# Mutating a minibinder against a phage head-tail adapter protein

The starting design was a 63-residue minibinder that laid two helices against the strands and an adjoining helical patch of a phage head-tail adapter protein. All structures and outcomes here were computed from models of the interface, and none was measured.

Target: MTECQIFLIHPGEKQTDDEKTPVFAQVYPIGRDEFQAAGVNGYKAENRFDVWAEEYDEQPELQFGKKRLTIYRTYGVRADGKIELYAAERVGNYGR

Starting design: QSEIEIVRELVERYGQRLMRYLVKKGKIVRRADGSVSDADQAIFDRLYAELVAKGQRILAALQ

On binder helix 1, Val7, Leu10, Val11 and Tyr14 gathered around target Phe24, while Arg17 paired with target Glu55. On helix 2, Leu47 and Leu51 covered target Trp52, Lys54 and Ile58 lay against target Glu3 and Phe24, and Arg57 formed a salt bridge with that same glutamate.

## Step 1. Lys54 to Gln

Lys54 to Gln, on helix 2, strengthened predicted binding. The lysine had sat near the like charge of target Lys82. Glutamine kept the packing on target Phe24 and hydrogen-bonded to target Glu3 and Trp52, so it probably both relieved repulsion and satisfied polar partners. This became the best design so far.

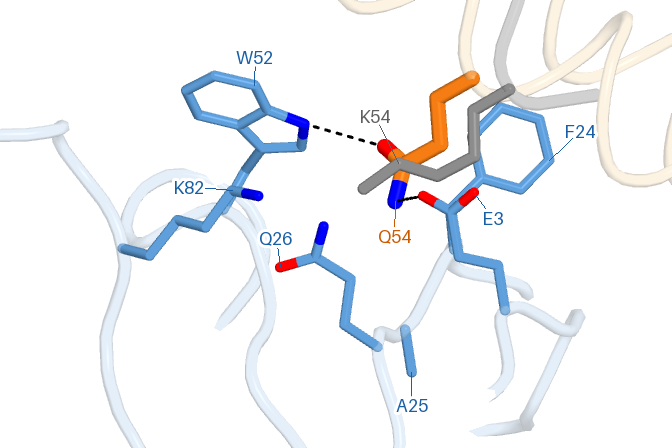
Lys54 to Gln, with the old side chain gray, the new one orange, and target residues including Glu3, Phe24, Trp52 and Lys82 blue. These views use one predicted model apiece and draw its polar contacts as dashes; the text follows the consensus of the predictions, so the two can differ.

## Step 2. Tyr14 to Trp

Tyr14 to Trp, on helix 1, lowered predicted affinity relative to the Gln54 design. The larger ring lay against target Trp52 and Glu54, giving up the tyrosine's packing on target Phe24 and Glu55 and its hydrogen bond to the Phe24 backbone. The new contacts apparently did not compensate.

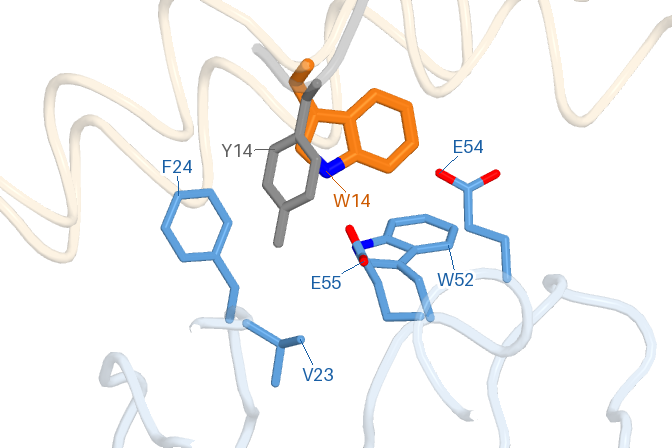
Tyr14 to Trp beside target Phe24, Trp52, Glu54 and Glu55.

## Step 3. Leu10 to Trp

Here Leu10 to Trp sharply lowered computed binding. Leucine had fitted against target Pro22, Val23 and Phe24, whereas the variant could not be placed reliably. An indole may simply be too bulky between helix and strand.

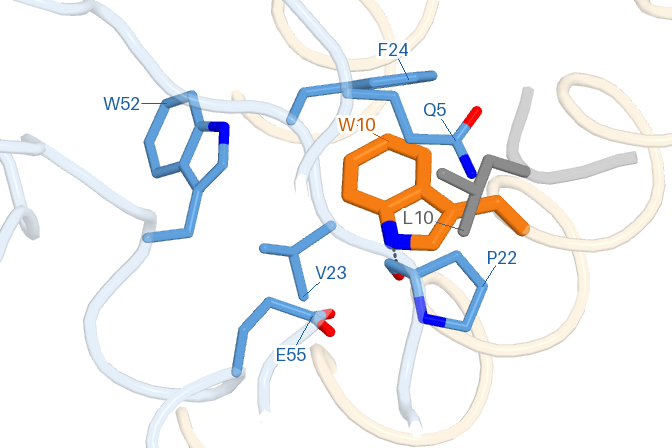
Leu10 to Trp with target Pro22, Val23 and Phe24.

## Step 4. Gln54 to Asn and Arg57 to Ala

Gln54 to Asn with Arg57 to Ala was expected to weaken binding greatly. No dependable pose emerged. A shorter amide might not reach target Glu3 and Trp52, and alanine cannot form the salt bridge to Glu3, but the two effects could not be separated.

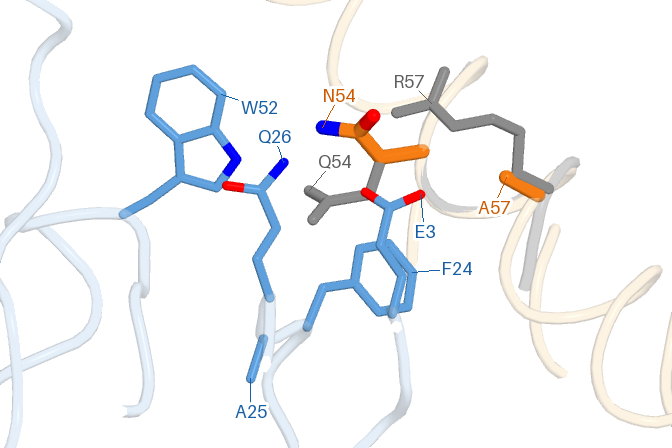
Gln54 to Asn and Arg57 to Ala, overlaid on the earlier pose, with target Glu3, Phe24 and Trp52.

## Step 5. Glu3 to Tyr

With its own Glu3 changed to Tyr, the binder was predicted to underperform the best design so far. The glutamate, near the start of helix 1, had only grazed target Gln5. Tyrosine packed against that residue and hydrogen-bonded to its backbone, so the contacts did not explain the loss.

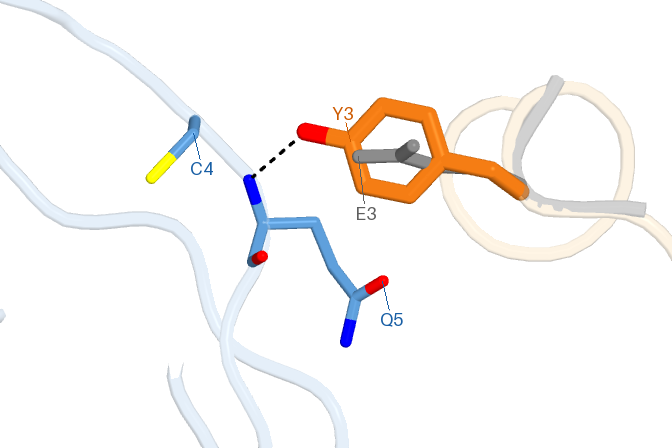
Binder Glu3 to Tyr near target Cys4 and Gln5.

## Step 6. Glu3 to His

In the binder's Glu3 to His variant, the modelled interaction was weakened. Histidine, like glutamate, merely brushed target Gln5. Both replacements removed a negative charge that can stabilize a helix's amino end, which might account for both losses.

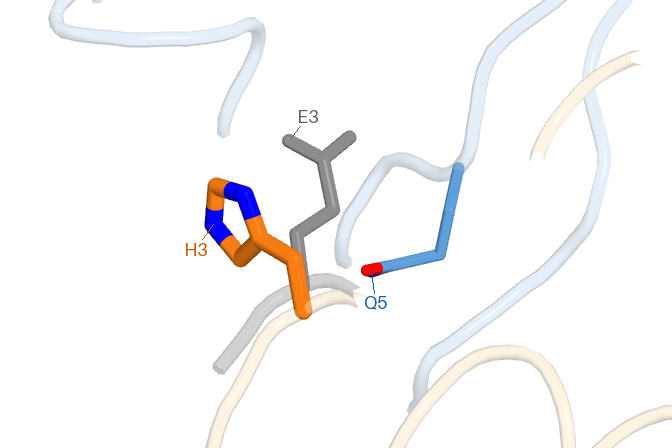
Binder Glu3 to His beside target Gln5.

## Step 7. Ile6 to Glu and Arg57 to Val

Ile6 to Glu with Arg57 to Val severely weakened predicted binding, and left the binder's placement uncertain. One mutation put a charge where isoleucine had rested on target Gln5 and Pro22, and the other removed the ionic partner of target Glu3. Either could have been responsible.

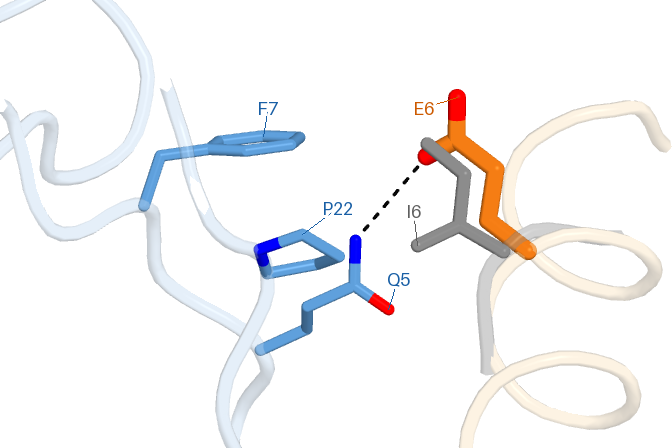
Ile6 to Glu with target Gln5, Phe7 and Pro22.

## Step 8. Tyr14 to Lys and Gln54 to His

The effect of Tyr14 to Lys with Gln54 to His was a steep fall in predicted affinity. The pair replaced the ring lying on target Phe24 and Glu55 and the amide linking target Glu3 and Trp52. The model was too uncertain to show what either new side chain did.

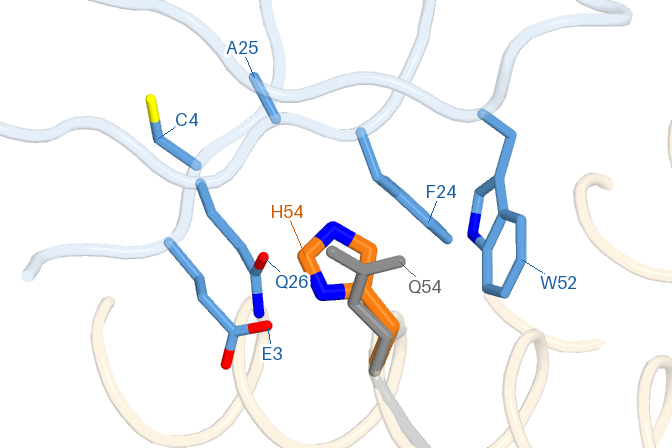
Gln54 to His, superposed on the earlier pose, with target Glu3, Phe24 and Trp52.

## Step 9. Leu10 to Tyr

Here Leu10 to Tyr greatly lowered computed binding. Tyrosine kept the leucine's partners and even hydrogen-bonded to target Glu55. However, binder Ile6 and Val7 came away from target Gln5, and binder Tyr14 moved off target Phe24 toward Trp52 and Glu54. As with tryptophan, the likely trouble was bulk.

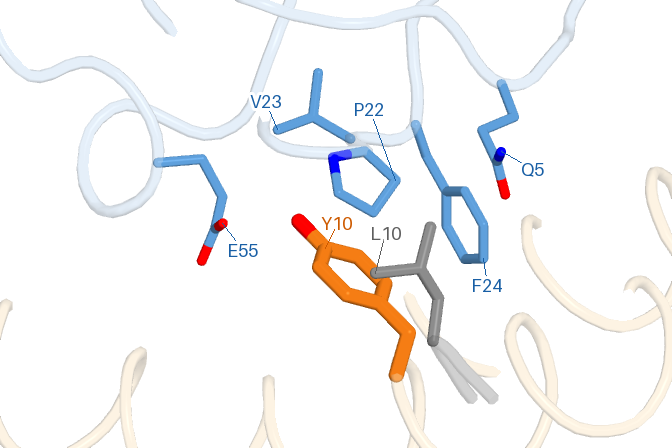
Leu10 to Tyr among target Gln5, Pro22, Phe24 and Glu55.

## Step 10. Ile6 to Met and Leu10 to Glu

Ile6 to Met with Leu10 to Glu was expected to weaken binding. Methionine traded target Gln5 and Pro22 for Phe7, while glutamate kept target Pro22 and Phe24 but lost Val23. A carboxylate probably suits that nonpolar patch poorly, though methionine may have shared the blame.

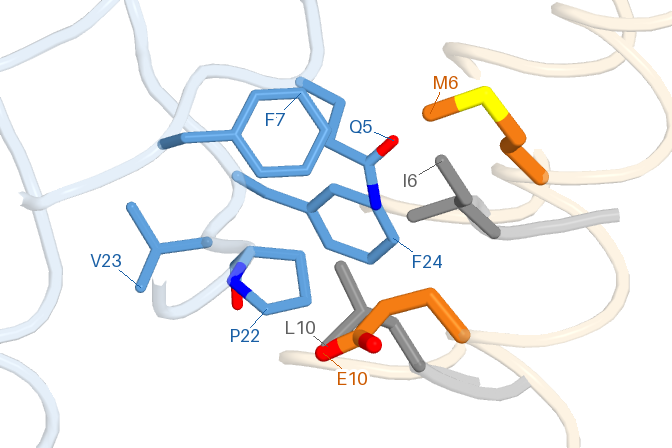
Ile6 to Met and Leu10 to Glu with target Gln5, Phe7, Pro22, Val23 and Phe24.

## Step 11. Arg57 to His

Carrying Arg57 to His, the binder was predicted to fall far behind the best design so far. The salt bridge to target Glu3 became a hydrogen bond. Histidine is shorter and mostly neutral, which suggested that this site needs charge, reach or both.

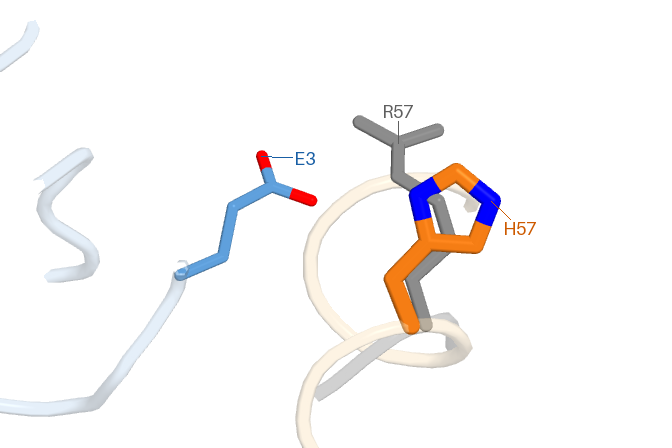
Arg57 to His beside target Glu3.

## Step 12. Tyr14 to Asn

In the Tyr14 to Asn variant, the modelled interaction was greatly strengthened. Asparagine left target Phe24 and settled against target Trp52, Glu54 and Glu55. Binder Arg13 gained a salt bridge to target Glu55, and binder Arg17 and Leu18 reached target Glu54, although binder Ile6 and Val7 lost some packing. The small amide plausibly let helix 1 sit better on this acidic patch than either ring had. Asn14 joined Gln54 in the best design so far.

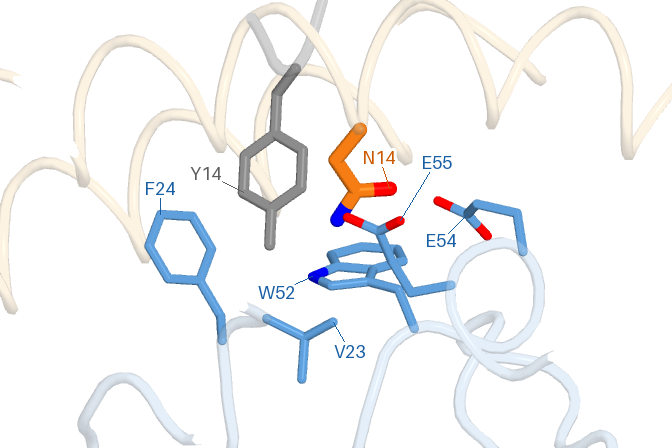
Tyr14 to Asn with target Phe24, Trp52, Glu54 and Glu55.

## Step 13. Asn14 to Tyr and Arg57 to Lys

Asn14 to Tyr with Arg57 to Lys weakened predicted binding by a wide margin. Tyrosine regained its bond to the target Phe24 backbone, but binder Arg17 and Leu18 left target Glu54, and binder Tyr21 left target Ala53. Lysine kept the salt bridge to target Glu3. Reversing the previous step could explain the drop, so lysine's own effect stayed unclear.

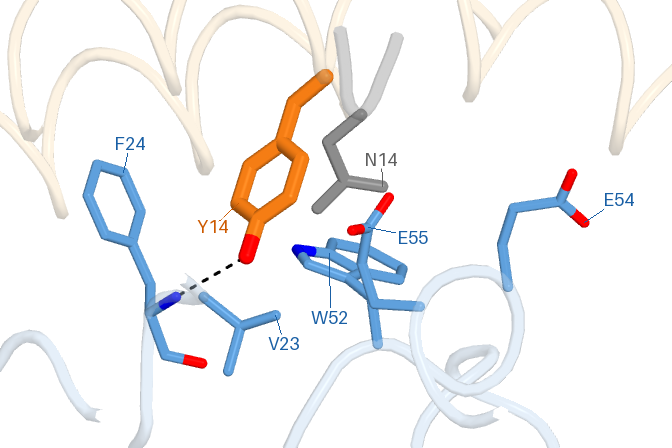
Asn14 to Tyr near target Phe24, Trp52, Glu54 and Glu55.

## Step 14. Leu10 to Val and Ile58 to Leu

Together, Leu10 to Val and Ile58 to Leu raised predicted affinity. Both kept their partners: target Pro22, Val23 and Phe24 for position 10, and target Glu3, Cys4 and Phe24 for position 58. Binder Ile6 also recovered its contact with target Pro22. The fit may have become snugger, though neither mutation could be credited alone. Both were carried forward.

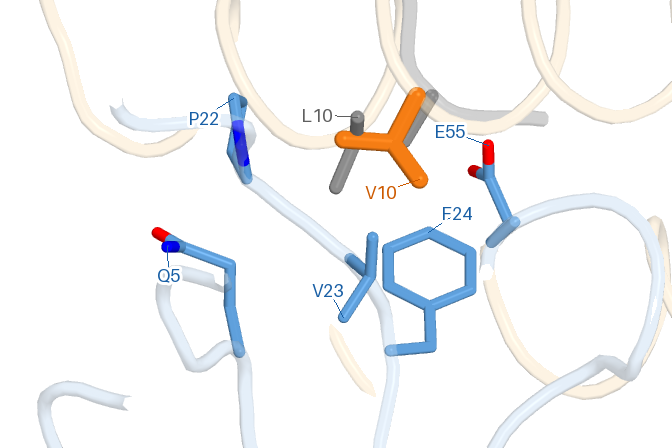
Leu10 to Val against target Pro22, Val23 and Phe24.

## Step 15. Leu51 to Ile and Gln54 to Phe

Here Leu51 to Ile with Gln54 to Phe cut computed binding drastically, leaving no trustworthy pose. Leucine had touched target Phe24 and Trp52, and different branching could disturb that fit. Phenylalanine, for its part, cannot supply glutamine's hydrogen bonds.

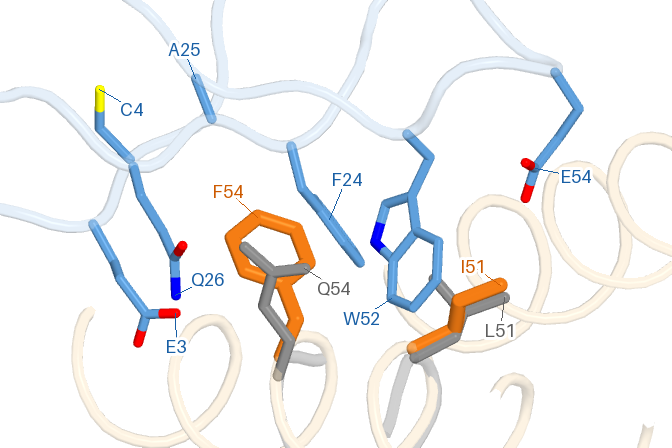
Leu51 to Ile and Gln54 to Phe, overlaid on the earlier pose, with target Glu3, Phe24 and Trp52.

## Step 16. Tyr21 to Lys

Tyr21 to Lys, late in helix 1, was expected to weaken binding greatly. The ring had covered target Ala53 and Glu54, whereas lysine touched only Glu54 and made no salt bridge. Broad packing seemed to matter more here than a complementary charge.

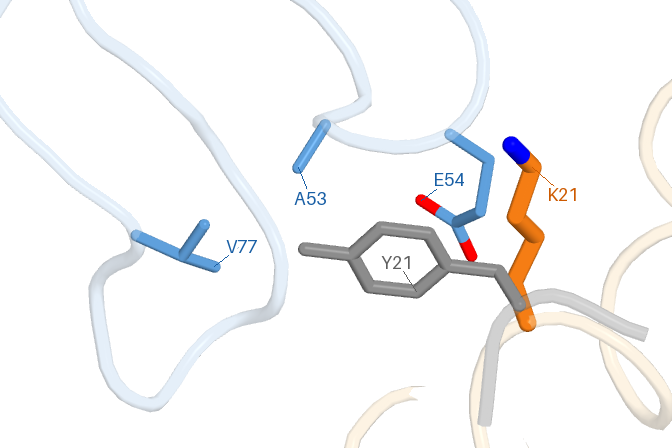
Tyr21 to Lys with target Ala53, Glu54 and Val77.

## Step 17. Glu50 to Tyr and Arg57 to Leu

With Glu50 to Tyr and Arg57 to Leu, the binder was predicted to trail the best design so far badly, and its position was unresolved. Glutamate had leaned on target Trp52, and arginine had paired with target Glu3. Losing that salt bridge was a plausible cause, given step 11, but the tyrosine's part was unknown.

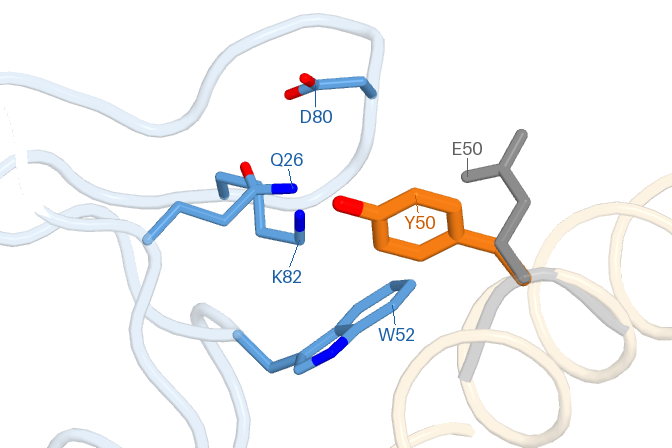
Glu50 to Tyr, superposed on the earlier pose, with target Gln26, Trp52, Asp80 and Lys82.

## Step 18. Gln54 to His

In the variant with Gln54 to His alone, the modelled interaction was much weakened, and no reliable arrangement emerged. Histidine can hydrogen-bond, but its rigid ring presumably could not meet target Glu3 and Trp52 as glutamine had.

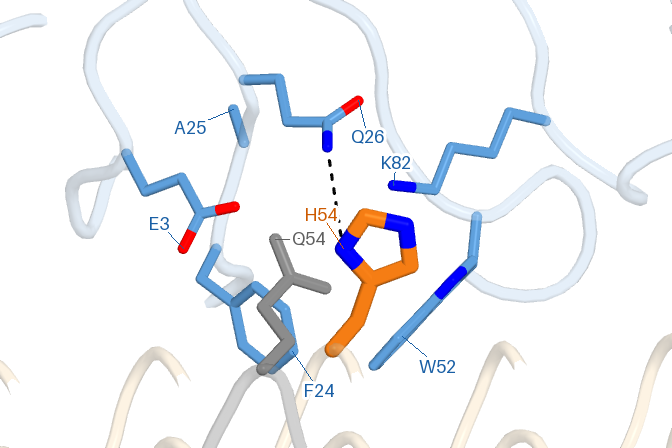
Gln54 to His among target Glu3, Phe24, Trp52 and Lys82.

## Step 19. Gln54 to Asp

Gln54 to Asp severely weakened predicted binding, again without a dependable pose. Aspartate is shorter than glutamine and cannot donate a hydrogen bond to target Glu3, which it would probably repel.

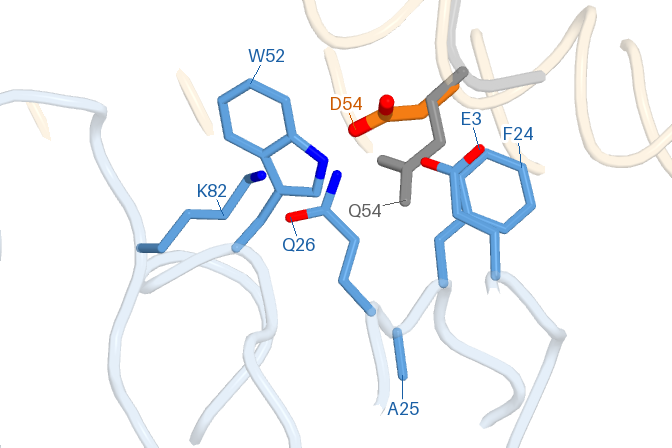
Gln54 to Asp, overlaid on the earlier pose, with target Glu3, Trp52 and Lys82.

## What the target wants from a binder

The best design overall came from step 14 and combined Leu10 to Val, Tyr14 to Asn, Lys54 to Gln and Ile58 to Leu. Its interface was modelled with confidence, and it was predicted to bind far better than the start.

Final design: QSEIEIVREVVERNGQRLMRYLVKKGKIVRRADGSVSDADQAIFDRLYAELVAQGQRLLAALQ

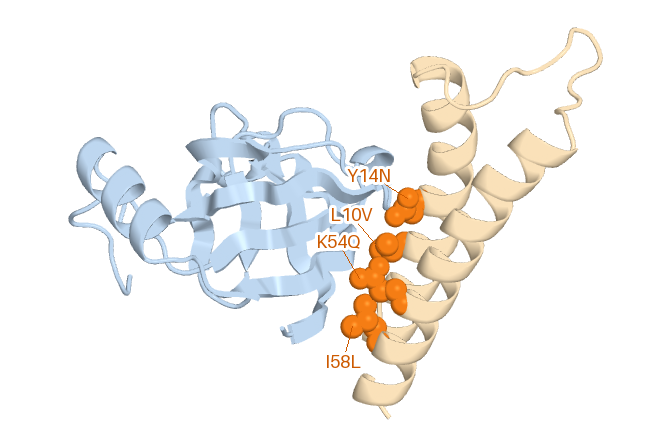
The final complex, with the target pale blue, the binder pale orange, and side chains that differ from the start as orange spheres.

The predictions favored compact aliphatic side chains around target Phe24, supplied by binder Val7, Val10, Val11, Leu51 and Leu58. Along helix 1 they favored a small amide at position 14, in a design where Arg13 and Arg17 paired with target Glu55, and a tyrosine at 21 over target Ala53 and Glu54. On helix 2, where positions 47, 50 and 51 covered target Trp52, they favored glutamine at 54 to link target Glu3 and Trp52, and arginine at 57 for the salt bridge to Glu3.

They argued against large aromatic rings at binder positions 10 and 14, lysine at 21, histidine at 57, and a charged residue or histidine at 54. They also favored keeping the binder's own Glu3 over tyrosine or histidine, although it scarcely reached the target.